Researcher: The surface this binder covers on flavodoxin from Eubacteriales includes a largely hydrophobic helical stretch and the loops beside it.

The target sequence is: MGISAFTGTLKEGNTALKTIVLYYSLSGNTKAEAERIAKEENAELCEIQETKKRSRFSAFVPGCLQARQRQTPAIKPLGHPLSNFDRIIIGCPIWAGFPAPAWNAVLQLLPEGKDVSLFFCSASGKTTQSQQGTKDLIAQKGCTLSGYRDIKTGTDKTHG

The starting design, a 94-residue minibinder, is: SEVAEAFLKVVAEMMKIIKEHGFDPDKDLVFPDTEFFDNEDEDGSDLGLYRFLYDGSLEALELNREKFLARGADLSELDALFEDAKRLIERAAQ

Co-folded model of the target and the binder:
């Protein structure tokens, strides 16, 4: 009988937030964090892919300047309509104190009124120079910033 | 700024050499571990940024100098651009 299914209001599936984790990663450190977060949050996982893949050379020599200038590269379609999610988590590495350029491309795609959380992977674990500007850009999209994490990664990463 | 313009010339010339001599940066060139793209984040100054970028770019040049020369690249303009950028960074630091 379906009576216990009716009391399934104790199961909050209909009221559960739909969450997606979007990440860009060059060397795999951000990918590993994104995978961990997606598992913990029971979220969809989506890689942000630039249309032209960066070499380590092009990531450093022009890529750091592009990050500092907040340039918007072309990215492949995400394959996930962001409007379908209640919460959007976005992660990338920090290059020269700023989010990698692919972050700017996702910013352009953000719908209004979403809960946004950010995580940034860096050797220093800091985003002091860019942090306020990054928060301002999220607010300008009409989103609510509910989390901001700097995650120290690198050759001796022992915590996450 | 004068330092920014000098460094951008370094970048443009290095990318030109890579393209003109048919290098695939991921297969043909050696580059420092990409996890060191984060600067020291000490004061956020433009000078600190360009010192960081200069040091990494110079290391990349030196790690790959013989490979560039082996394919016939003329590095004289690139070397001069690095010297100009170094001089301007040092002047700005005084």
């Amino acid at each position: 009988m379906g009576i216990s299914a009716f009391t399934g209001t104790l199961k909050e599936g209909n009221t559960a937030l739909k969450t997606i984790v979007l990440y860009y990663s060059l060397s795999g450190n951000t990918k590993a964090e994104a995978e961990r977060i997606a598992k913990e949050e029971n979220a969809e996982l989506c890689e942000i892919q630039e249309t032209k893949k960066r070499s380590r050379f092009s990531a450093f020599v022009p890529g750091c300047l592009q990050a500092r200038q907040r340039q918007t590269p072309a990215i492949k379609p995400l394959g996930h309509p962001l409007s379908n999610f209640d919460r959007i988590i976005i992660g990338c590495p920090i290059w020269a104190g700023f989010p990698a350029p692919a972050w700017n491309a996702v910013l352009q795609l953000l719908p209004e009124g979403k809960d946004v959380s950010l995580f940034f992977c860096s050797a220093s674990g800091k985003t002091t120079q860019s942090q306020q500007g990054t928060k301002d850009l999220i607010a300008q999209k009409g989103c609510t910033l509910s989390g901001y994490r700097d995650i120290k990664t690198g050759t001796d990463k022992t915590h996450g | 700024s004068e330092v920014a313009e000098a460094f951008l010339k370094v970048v443009a010339e290095m990318m030109k050499i890579i393209k003109e001599h048919g290098f695939d940066p991921d297969k043909d060139l050696v580059f420092p571990d990409t996890e060191f793209f984060d600067n020291e984040d000490e004061d956020g100054s433009d000078l600190g940024l360009y010192r960081f970028l200069y040091d990494g770019s110079l290391e990349a040049l030196e790690l790959n100098r013989e490979k560039f020369l082996a394919r016939g690249a003329d590095l004289s303009e690139l070397d001069a651009l690095f010297e100009d950028a170094k001089r301007l960074i040092e002047r700005a630091a005084q």

Modeller: Every verdict on binding here comes from a prediction, and the structures too are computed rather than measured.

Researcher: The first step is D33Y, at a binder loop aspartate that only grazes target T155. Is binding lost?

Modeller: No, a large gain is predicted, and this becomes the current lead. Y33 lies against target F60, D156 and K157, while its neighbours gain backbone hydrogen bonds to target D156 and T158. The ring probably fills space and steadies the loop.

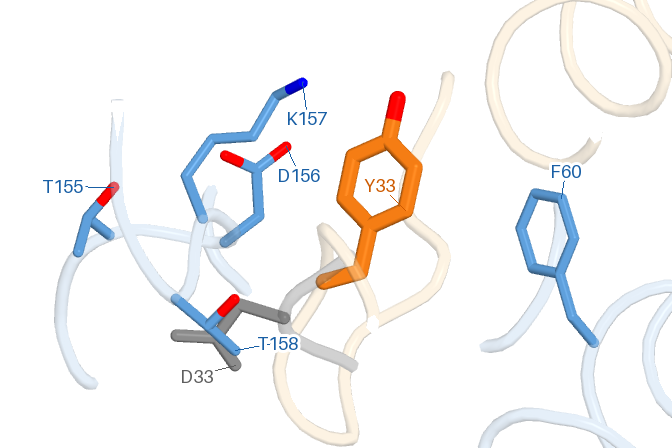
D33Y, with the old side chain gray, the new one orange, and target residues including F60, D156 and K157 blue. In every panel, a dashed line is a polar contact in that particular model; a bond that most other predictions lack is treated as absent in the text.

Researcher: Binder loop residue F31 rests on target R56, F57 and F60, its backbone bonding to T158. Is binding preserved with F31E?

Modeller: No, predicted binding is sharply reduced. E31 forms a salt bridge with target R56 but leaves both phenylalanines, and the pose shifts. A charge pair apparently cannot replace the aromatic packing.

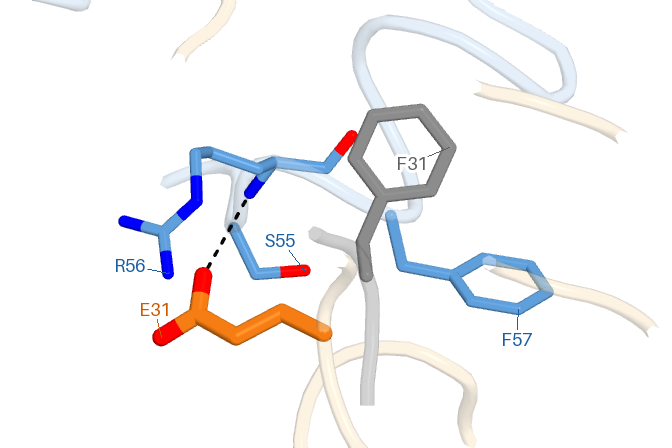
F31E beside target S55, R56 and F57, with the old binder laid onto the new pose.

Researcher: In the binder's second helix, L53 touches target F60, V61, C64 and L65. Does L53Y damage binding?

Modeller: It does; modelled binding suffers. Y53 hydrogen-bonds to the backbone of target V61 but loses L65, and the binder loop loses its bonds to target T158. Tyrosine may be too bulky for this hydrophobic spot.

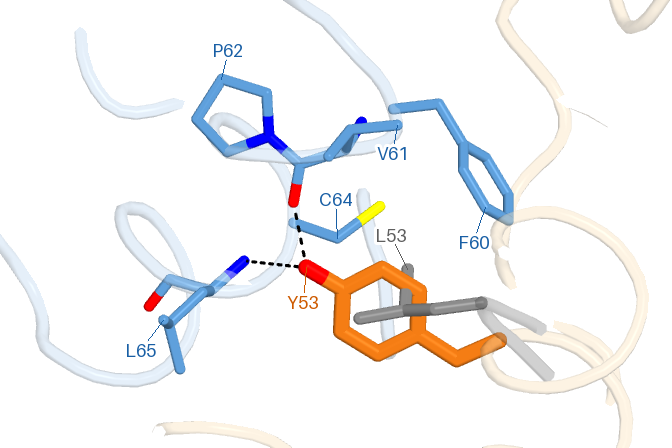
L53Y with target F60, V61, C64 and L65.

Researcher: Back at the binder phenylalanine against target R56, F57 and F60, does binding rise after F31H?

Modeller: No, it is predicted to fall steeply. H31 keeps target R56 and F57 but loses F60, and the pose moves. The smaller, more polar ring seems a poor match for this patch.

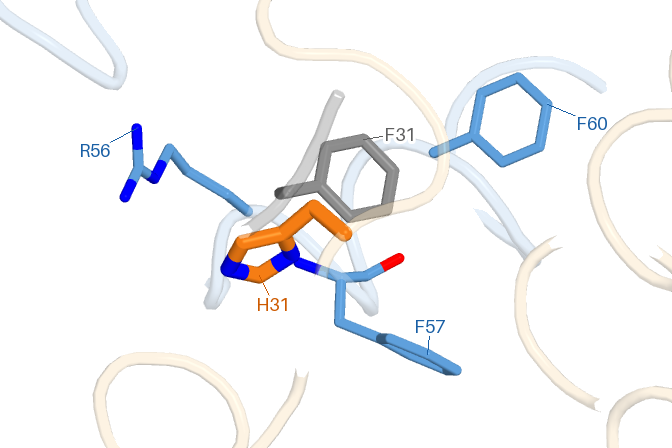
F31H with target R56, F57 and F60.

Researcher: Binder loop residue F37 sits among target L26, A59, F60, C64 and W95, with backbone bonds to I94 and A96. Would you keep F37I or drop it?

Modeller: Drop it; computed binding suffers badly. I37 retains the backbone bonds but misses target L26, while binder I18 and L29 come away from target F57. Filling this pocket probably takes the ring's reach.

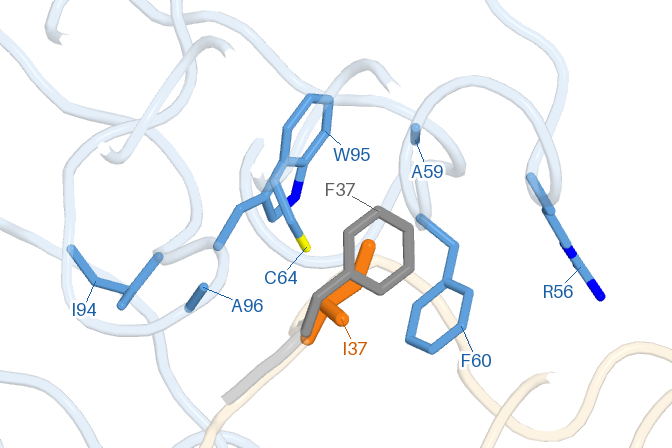
F37I among target A59, F60, C64 and W95.

Researcher: Binder loop residue E35 hydrogen-bonds to target S25, S27 and T30, and to the backbone from L26 to T30. Does E35M make a better binder?

Modeller: No, a far worse one in the prediction. M35 touches only target F60, and the pose shifts. That target segment likely cradles a carboxylate with its hydroxyls and backbone amides, which methionine cannot satisfy.

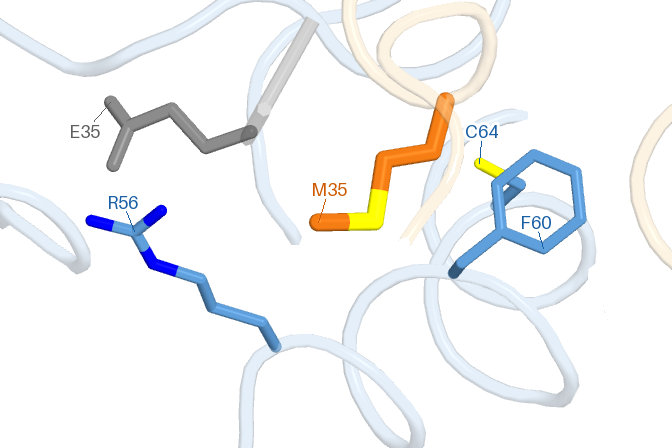
E35M near target R56, F60 and C64, with the old binder laid onto the new pose.

Researcher: Is binding lost with F31D, which removes the binder ring lying on target R56, F57 and F60?

Modeller: Yes, predicted binding declines greatly. D31 hydrogen-bonds to target S55 and the F57 backbone in an altered pose. As with glutamate, polar contacts seem not to repay the lost hydrophobic ones.

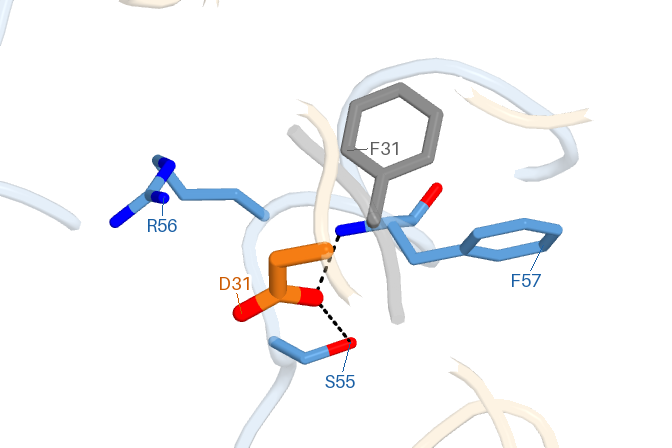
F31D beside target S55, R56 and F57, with the old binder laid onto the new pose.

Researcher: F31Y adds a hydroxyl to that same ring on target R56, F57 and F60. Is binding preserved?

Modeller: No, it is much reduced in the model. Y31 keeps all three contacts, so those do not explain the drop, but the loop's backbone bonds to target D156 and T158 disappear. Accommodating the hydroxyl may displace the loop. The current lead still carries only D33Y.

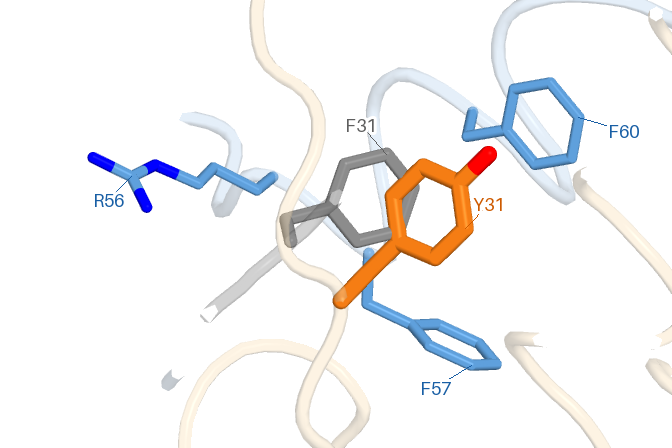
F31Y against target R56, F57 and F60.

Researcher: In the binder's first helix, V11 meets target V61 and P62. Does V11S damage binding?

Modeller: It doesn't; predicted binding improves, making D33Y+V11S the current lead. S11 still touches target V61, and binder L8 now reaches target L65. A smaller side chain may let the helix settle better, though that L8 contact also appears in poorer variants.

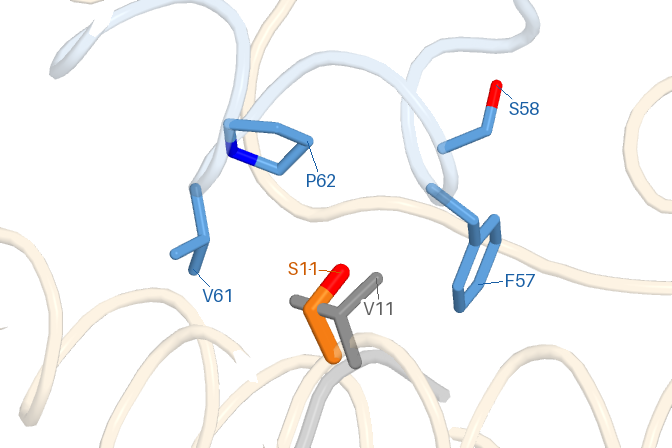
V11S with target F57, S58, V61 and P62.

Researcher: Binder loop residue F36 contacts target N29, P93, C121, S122 and T153. Does binding rise after F36S?

Modeller: No, it is expected to stay flat. S36 retains only target S122, while binder T34 and E35 gain hydrogen bonds to target N29, which may compensate.

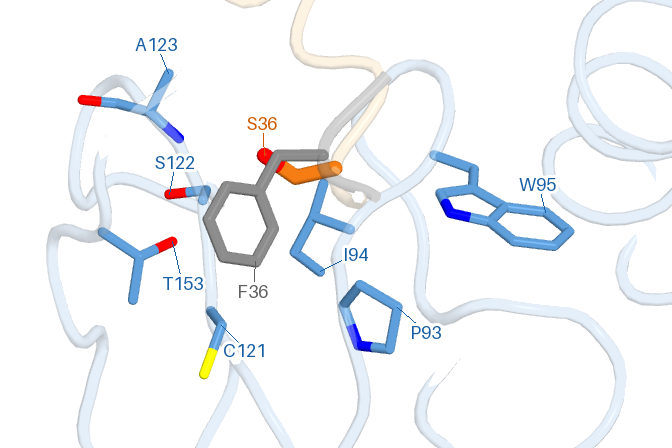
F36S near target P93, C121, S122 and T153.

Researcher: Binder loop residue E42 just brushes target K126 and Q129. Would you keep E42R?

Modeller: Either way; computed binding doesn't shift, and the current lead stands. R42 finds no lasting partner, suggesting that charge matters little here.

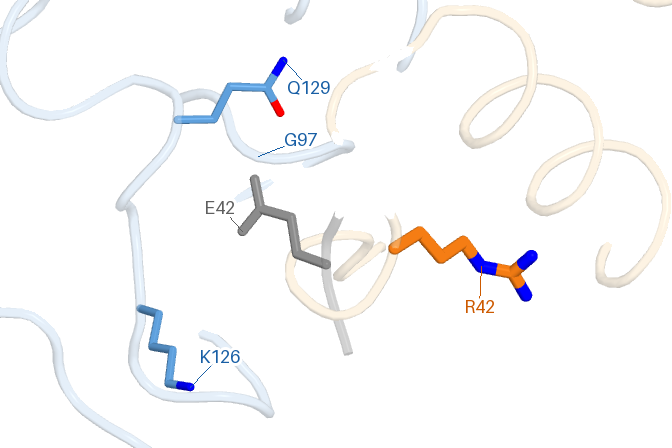
E42R near target K126 and Q129.

Researcher: M15, in the binder's first helix, leans on target F57 and S58. Does M15Q make a better binder?

Modeller: No, it is predicted to be no different. Q15 keeps only target S58, perhaps tolerably because other binder residues cover target F57.

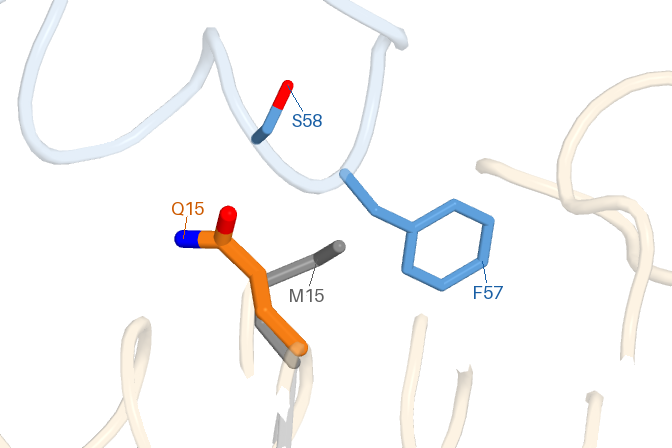
M15Q beside target F57 and S58.

Researcher: E59, in the binder's second helix, has a salt bridge to target K157 and a hydrogen bond to H159. Is binding lost with E59Q?

Modeller: No, the model has it preserved. Q59 loses both bonds and merely skims target H159. Competition with water may make those bonds worth little.

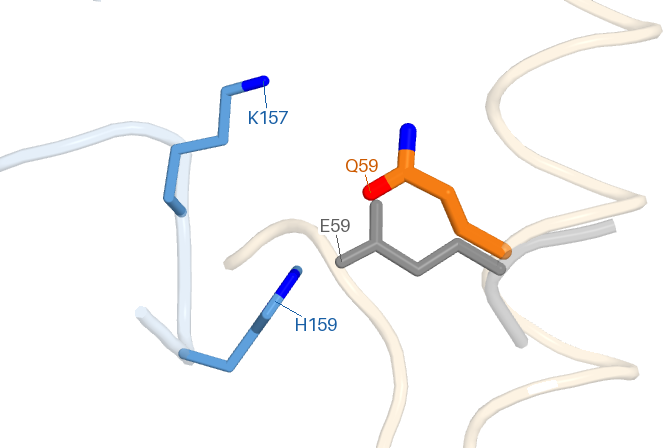
E59Q with target K157 and H159.

Researcher: Binder loop residue P25 sits against target S55 and F57. Is binding preserved with P25G?

Modeller: Yes, essentially preserved, by prediction. G25 keeps only a faint contact with target F57, so the proline's packing and rigidity appear dispensable.

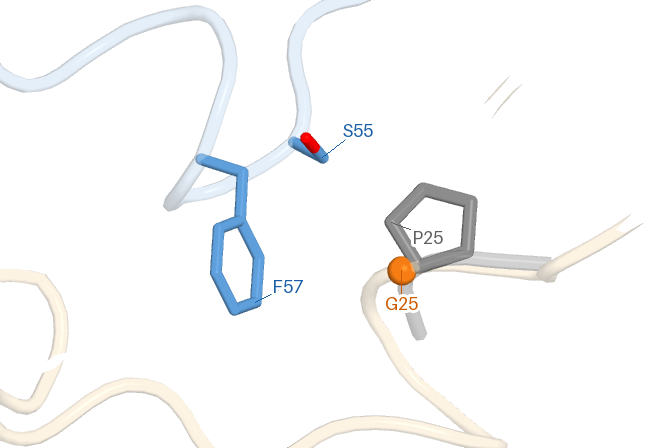
P25G beside target S55 and F57.

Researcher: Next along that binder loop, D26 hardly reaches target S55. Does D26Q damage binding?

Modeller: It doesn't; modelled binding is stable. Q26 makes no persistent contact, and there was probably little to lose.

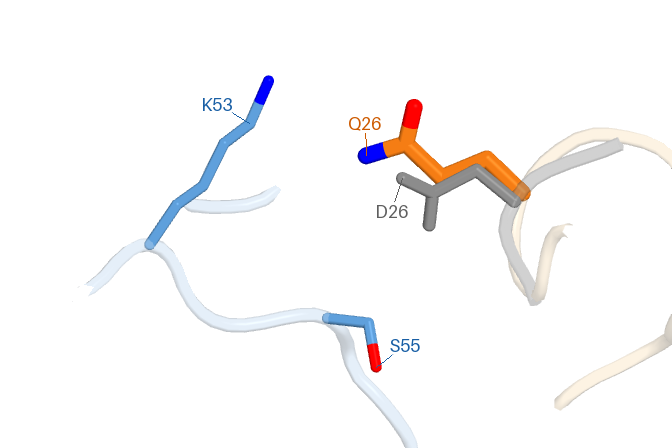
D26Q near target K53 and S55.

Researcher: Returning to the binder ring against target N29, P93, C121, S122 and T153, does binding rise after F36Q?

Modeller: No, predicted binding stays level. Q36 hydrogen-bonds to target N29 and T153 and still touches S122. With serine also tolerated, this position seems not to need a ring.

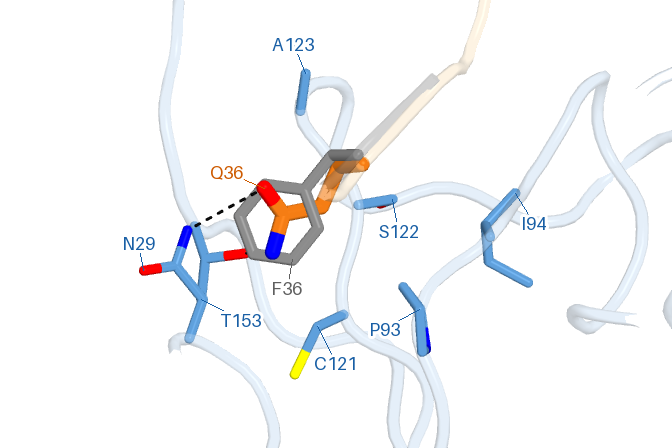
F36Q among target N29, P93, S122 and T153.

Researcher: Binder loop residue V30 has glancing contact with target F57 and T158. Would you keep V30L or drop it?

Modeller: Either would do; expected binding doesn't move. L30 only grazes target F57, so the extra carbon probably finds nothing to fill.

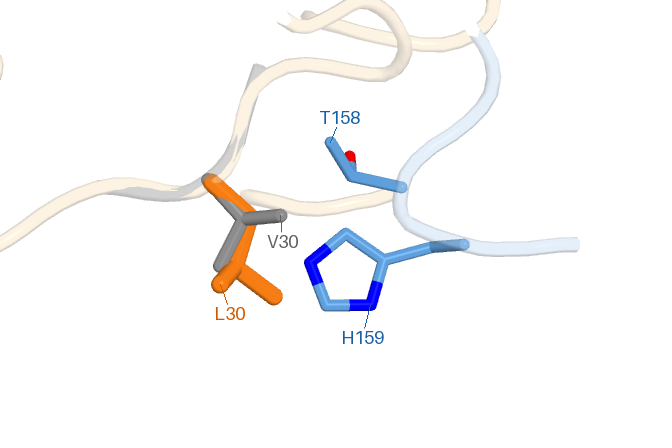
V30L near target T158 and H159.

Researcher: F7, in the binder's first helix, lightly contacts target V61. Does F7Y make a better binder?

Modeller: No, the prediction is about the same. Y7 rests more fully on target V61, apparently too small a change to matter.

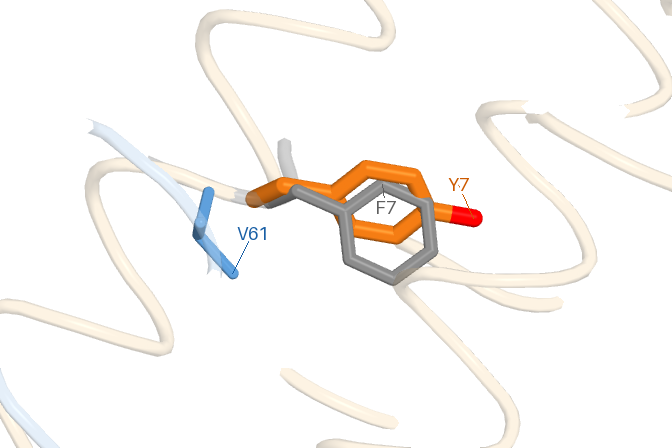
F7Y beside target V61.

Researcher: Which design comes out best overall?

Modeller: D33Y+V11S, which is predicted to bind far better than the start, with a confidently modelled interface. No other substitution is carried forward.

Its sequence is: SEVAEAFLKVSAEMMKIIKEHGFDPDKDLVFPYTEFFDNEDEDGSDLGLYRFLYDGSLEALELNREKFLARGADLSELDALFEDAKRLIERAAQ

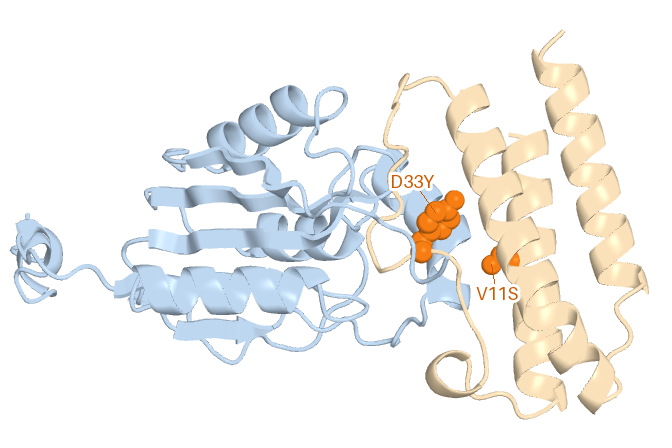
The final complex, with the target pale blue, the binder pale orange, and the D33Y and V11S side chains as orange spheres.

Researcher: What does this target want from a binder?

Modeller: The predictions favor an interface carried by the binder's central loop. They call for phenylalanine at 31 against target F57 and F60, tyrosine at 33 spanning target F60, D156 and K157, glutamate at 35 bonding into target S25 to T30, and phenylalanine at 37 beside target L26 and W95. On the binder's helices, they prefer leucine to tyrosine at 53 and serine to valine at 11.

They argue against acidic residues, histidine or even tyrosine at binder position 31, methionine at 35 and isoleucine at 37. Binder positions 7, 15, 25, 26, 30, 36, 42 and 59 tolerate the substitutions tried, even where contacts look extensive, so these appear the safer places to vary.